Minibinder design against a Terrabacteria ester cyclase

This site on an ester cyclase from the Terrabacteria group posed a mixed chemical problem. It was rich in glycine, proline and other nonpolar residues, so a binder had to cover greasy surface while finding many of its hydrogen-bond partners in exposed backbone. All structures and binding outcomes below were computed, not measured.

Target sequence: MPVPPSPFLRPPHPHSSPRRRGMTDVKDSATRFIRAFNAHDENALRVLNHPSGTFEAPGGIKLRGQDAIGYTMTWLKACPDSKLTVRNELISGPWVVDEVTFEGTHQGPLEGPAGTIPATGKKLVVKAVLITRYENELAIESRVCFDQVDLLTQLGVMPTLATATV

Starting binder: SRATRRALLFLFYFQQAASLIQRIARNGKGPNFPRDVRRARRALRQMRRFATNELQREMYRNARRKFERAVREAQ

The two are predicted to dock like this:
Amino acid sequence: MPVPPSPFLRPPHPHSSPRRRGMTDVKDSATRFIRAFNAHDENALRVLNHPSGTFEAPGGIKLRGQDAIGYTMTWLKACPDSKLTVRNELISGPWVVDEVTFEGTHQGPLEGPAGTIPATGKKLVVKAVLITRYENELAIESRVCFDQVDLLTQLGVMPTLATATV
Amino acid sequence: SRATRRALLFLFYFQQAASLIQRIARNGKGPNFPRDVRRARRALRQMRRFATNELQREMYRNARRKFERAVREAQ
Repeated sequence: MPVPPSPFLRPPHPHSSPRRRGMTDVKDSATRFIRAFNAHDENALRVLNHPSGTFEAPGGIKLRGQDAIGYTMTWLKACPDSKLTVRNELISGPWVVDEVTFEGTHQGPLEGPAGTIPATGKKLVVKAVLITRYENELAIESRVCFDQVDLLTQLGVMPTLATATV
Repeated sequence: SRATRRALLFLFYFQQAASLIQRIARNGKGPNFPRDVRRARRALRQMRRFATNELQREMYRNARRKFERAVREAQ
């Protein structure tokens, strides 16, 4: 058998220790958002949002720029004791996905593009997913996903759905 | 269920009314004003019809007040 040509004598793979880019920065940005939300700090929320940022929420809501923070402020104003608890956090490149629990008491009018729901006094426990892409530590693309039927049921707008027998 | 269907119809007309009221408030007296007013009034009647609890009735009253304000301010 002939001796293989020199390509089979490749040196060991050179060291490669690429620094993981951006993971700590996006995690820090996501943590700052959760802290700003839980502090009910409108100014802190606004400075974390890219001026050209986009935001989507259930019901076909699509907002840009500072209007996106208005959506968040609607919730904070309607539920003055509200907080987010992060249940799980996934990071992929510039993306952070936070699985959260929103808790609050519906003490103020919940105003939105679809109309106003007067304060119900109900305690809300809403599981949601926050999906954010960061650019230069600012939220440039965001969306929240949650079960609207569950929310409306907790508010008393919808009747309690029959529990399926599993 | 029947109760669930009525709640969905209530929410359908609530969303329609809210959208039309917002258009009236944003656009004021424009070419679509008479049609938007008629459609909003119709949606409010359906909201009232399908309301089955006090929360839904208060949502209707709030929407009606917003409608009346938007119409008044457009004139």

The binder had 75 residues, so every residue numbered above 100 belongs to the target. On binder helix 1, L8 lay against M158, L11 against L152, V157 and M158, and F14 and A18 against A114. On helix 3, L55 and M59 bridged P118 and V157, and K66 hydrogen-bonded to T116. Each mutant was made from the current lead, initially this design, and compared with it.

1. F14W with A63Q rendered the binder more potent in predicted binding. On helix 1, F14 had rested on A114 and G115; tryptophan kept both, reached I117 and hydrogen-bonded to the A114 backbone. On helix 3, Q63 bonded to that backbone too, where alanine had had no lasting contact. Either substitution could explain the gain, and both were carried forward.

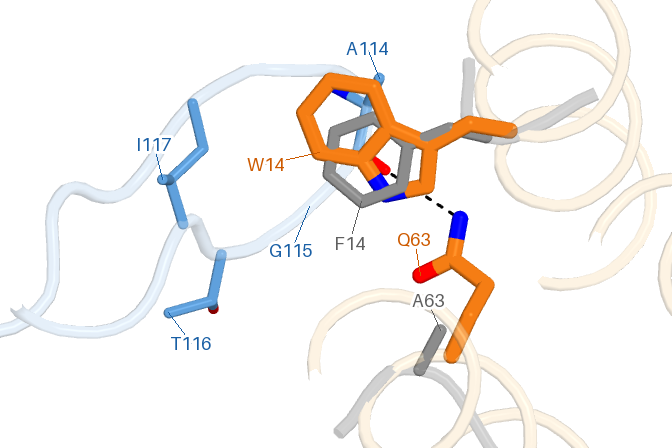
F14W and A63Q beside target A114, G115, T116 and I117, with old side chains gray, new ones orange and target residues blue. Only one of the repeated predictions is pictured each time, with dashes for its possible hydrogen bonds; the discussion ignores those that don't recur across predictions.

2. Y13H moved predicted binding essentially nowhere. Neither ring made lasting contact with the target from this helix 1 position, which probably explains the indifference. The lead kept Y13.

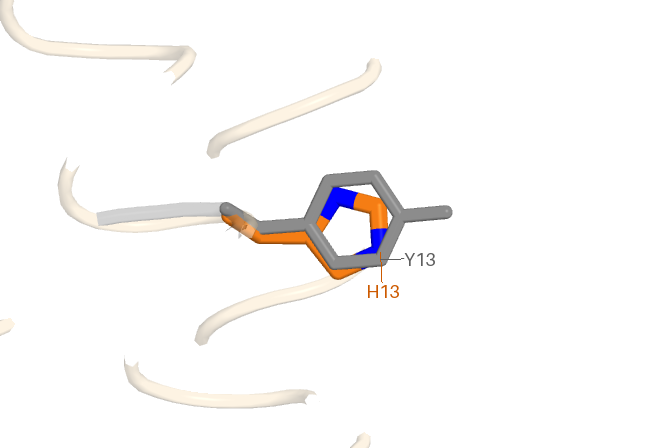
Y13H, with no target residue close enough to be drawn.

3. Modelling placed K66R about level with the current lead. The helix 3 lysine had hydrogen-bonded to T116, whereas arginine only grazed P113, A114 and G115. That bond appeared dispensable here, but K66 stayed.

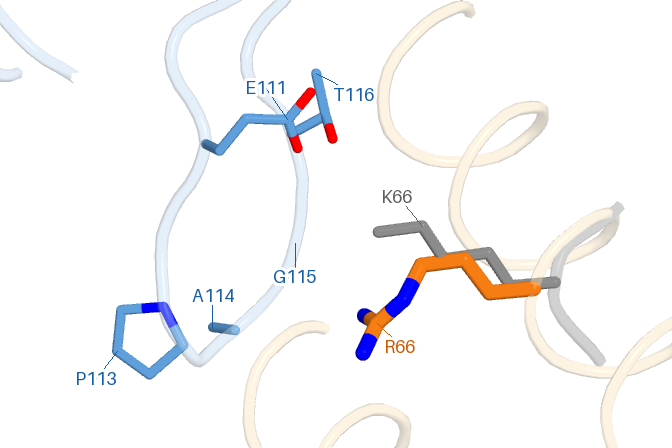
K66R near target E111 and P113 through T116.

4. Carrying N62A, the binder formed a predicted interaction that roughly matched the current lead's. N62, on helix 3, had only brushed T116 and P118, and alanine lost even that. Elsewhere, K66 gained a salt bridge to E111 while E58 left P118, changes that may have offset each other. The lead was unchanged.

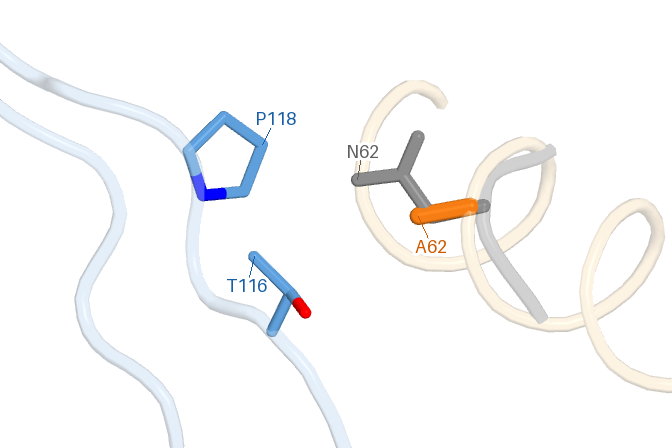
N62A beside target T116 and P118.

5. After Q15Y and N53L, the binder was expected to hold the target far more loosely than the current lead. Q15, on helix 1, had skimmed A114, and loop residue N53 had hydrogen-bonded to the G156 backbone. Leucine's side chain cannot make such a bond, and tyrosine might crowd A114, but the mutant could not be placed reliably, leaving the cause open. Both were dropped.

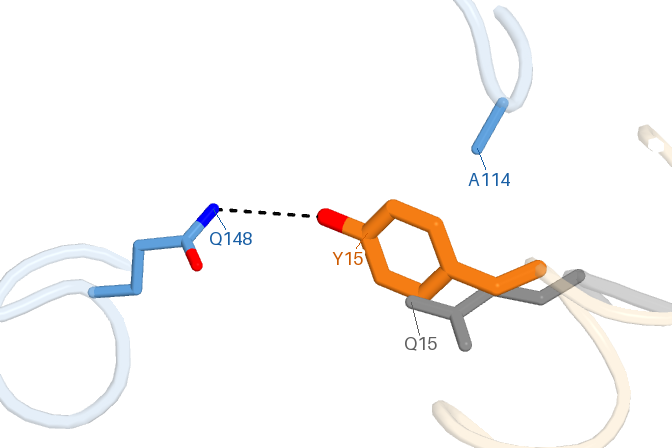
Q15Y with target A114 and Q148.

6. Carrying T4W and M59V, the binder was predicted to bind far worse than the current lead. On helix 1, W4 settled against M158, P159 and L161, which threonine had scarcely reached. On helix 3, V59 lost methionine's contact with V157 and only grazed T116 and P118; L11 also shifted from V157 to L152. Uncovering V157 may have outweighed the new packing, although neither substitution was tested alone. Neither was kept.

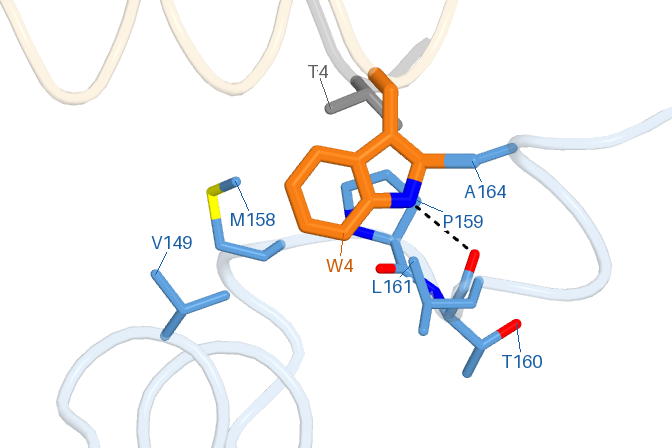
T4W near target residues including M158, P159 and L161.

7. L55V with N62A left the binder neither more nor less potent in the prediction. L55 had nestled among P118, T120, G156 and V157, and the shorter valine retained only T120. A62 again lost its light contacts, while T4 picked up L161. A smaller branched side chain seemed tolerable in this pairing, but the lead stood.

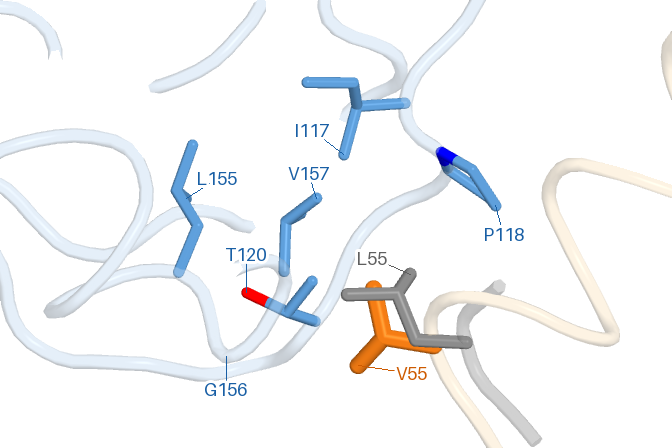
L55V among target P118, T120, G156 and V157.

8. L55A pushed predicted binding sharply downward. With leucine no longer spanning P118, T120, G156 and V157, modelling found no dependable binding arrangement. A methyl group was presumably too small to cover this patch with the rest of the binder unchanged. L55 was retained.

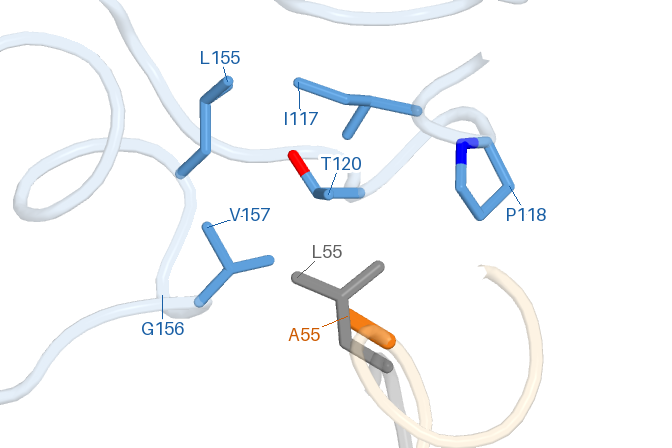
L55A among target P118, T120, G156 and V157.

9. Modelling placed L8M with Q22R above the current lead. Both positions lay on helix 1. Methionine rested on M158 as leucine had, and arginine kept glutamine's hydrogen bond to the P113 backbone, so the contacts did not explain the gain. Both substitutions entered the lead.

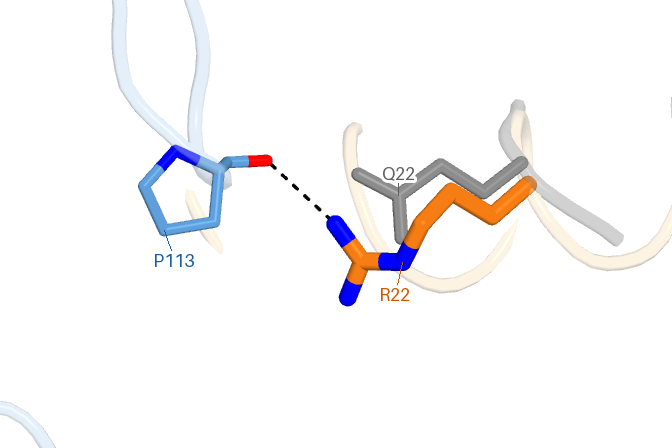
Q22R beside target P113.

10. Carrying L55A, now alongside M8 and R22, the binder formed a far weaker predicted interaction than the current lead. Removing the leucine that bridged P118 and V157 again left no trustworthy model of the complex. The helix 1 changes apparently could not compensate, and the mutant was set aside.

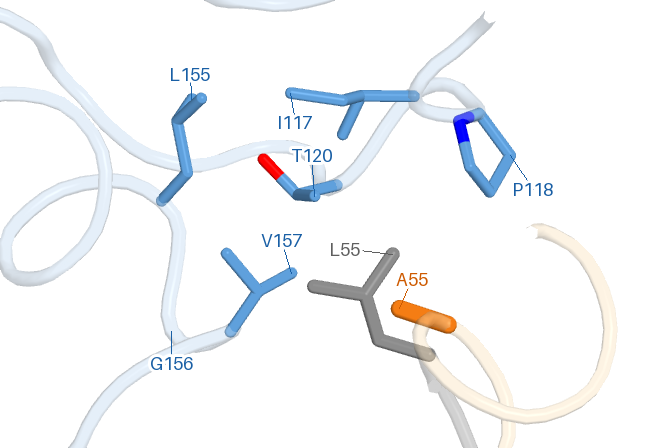
L55A with target I117, P118, T120 and L155 through V157.

11. After L55A and K66R, the modelled binder held on far more loosely than the current lead. A55 only skimmed P118 and V157. Position 66 traded its hydrogen bond to T116 for one to the A114 backbone, and A7 met P159. These contacts seemingly could not replace leucine's packing, and neither substitution was kept.

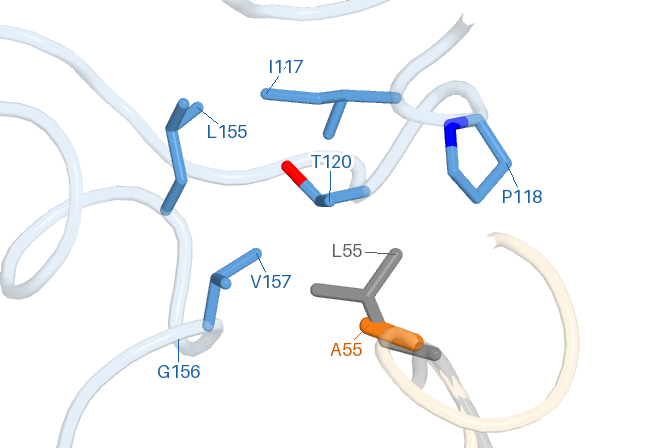
L55A near target P118, V157 and their neighbours.

12. With L55A and N62A, the binder was computed to bind worse than the current lead. A55 lightly touched T120, L155, G156 and V157, while position 62 still brushed T116 and P118. New contacts of A7 with P159 and L11 with L152, plus a K66 salt bridge to E111, may have softened the loss. The lead remained.

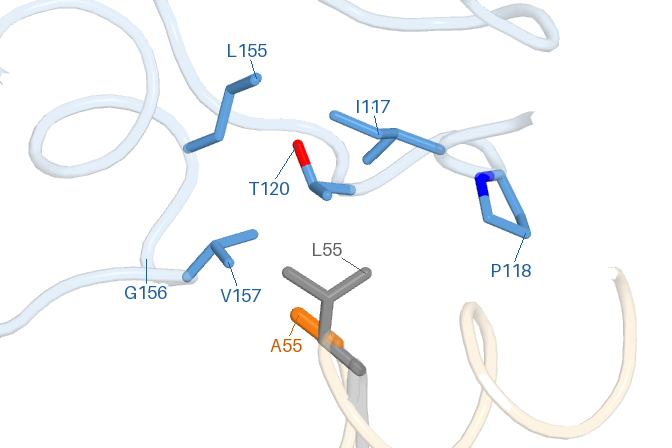
L55A beside target T120, L155, G156 and V157.

13. A18G rendered the binder more potent in predicted binding. On helix 1, alanine had pressed against A114, whereas glycine only grazed P113 and A114. R22 gained packing against P113 and K66 a salt bridge to E111, although W14 lost its hydrogen bond to A114. Removing the methyl group may have let this target loop settle more comfortably against the helix. G18 was carried forward.

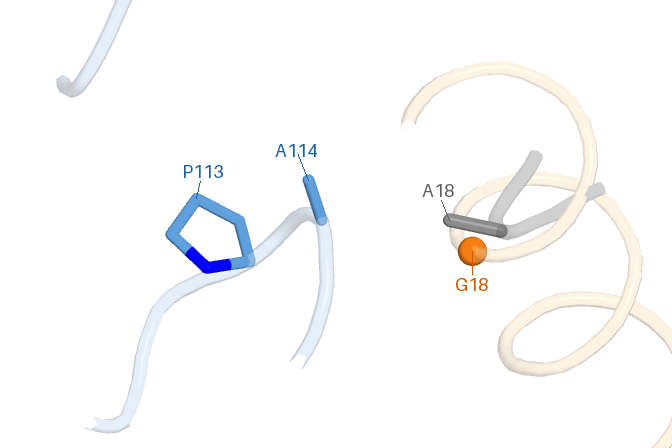
A18G beside target P113 and A114.

14. R22E with L55I pushed predicted binding downward. Glutamate, whose charged side chain cannot donate a hydrogen bond to a backbone carbonyl, lost arginine's bond and packing with P113. Isoleucine kept T120 and G156 but gave up P118 and V157. Valine's earlier tolerance cast suspicion on R22E, though the effects were not separated. Both were discarded.

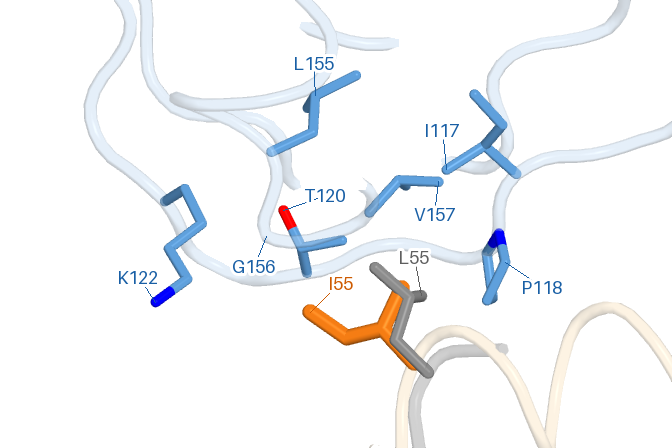
L55I among target P118, T120, G156 and V157.

15. Modelling placed L55A with E58A about level with the current lead. A55 again made only glancing contacts, while A58, a turn along helix 3, lay on P118 as glutamate had. T4 gained L161 and N62 gained T116, while A3 and R22 lost packing against P159 and P113, respectively. E58A appeared to offset the cost of L55A, perhaps by removing a charge beside nonpolar P118, but the contacts did not settle why. The lead was unchanged.

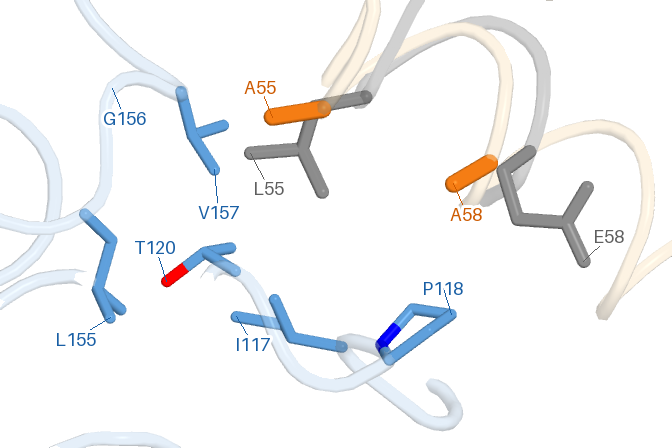
L55A and E58A near target P118, T120, G156 and V157.

The best design was mutant 13, carrying L8M, F14W, A18G, Q22R and A63Q. It was predicted to bind far better than the starting design, with a confidently modelled interface.

Final binder: SRATRRAMLFLFYWQQAGSLIRRIARNGKGPNFPRDVRRARRALRQMRRFATNELQREMYRNQRRKFERAVREAQ

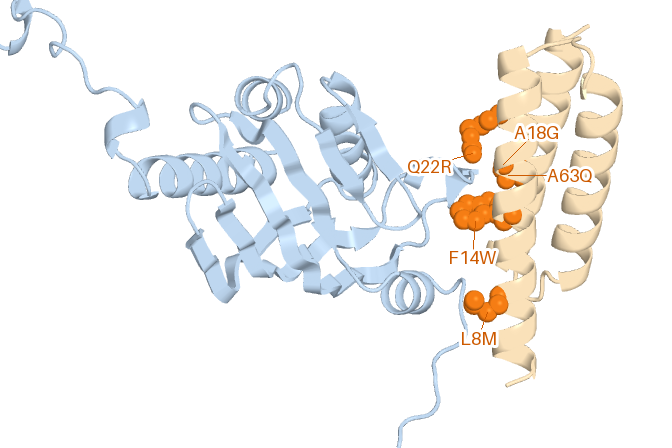
The final complex, with the target pale blue, the binder pale orange and side chains that differ from the start shown as orange spheres.

The predictions favored nonpolar cover over the target's V157 and M158, supplied by binder M8, L11, L55 and M59. Leucine gave the fullest packing at position 55, although valine was tolerated alongside N62A. Facing target P113 through I117, they favored glycine at 18, a large aromatic at 14 together with glutamine at 63, and arginine at 22, which arrived with M8. Hydrogen-bond donors R22, N53, Q56 and Q63 engaged the target backbone at P113, G156, V157 and A114, respectively. Positions 13, 62 and 66 tolerated the single substitutions tried.

The predictions disfavored alanine at 55 unless E58A accompanied it. They also argued for caution about shortening M59, replacing N53 with a nonpolar residue, placing an acid at 22, or adding bulky rings at 4 or 15, though each of those was tested only within a pair.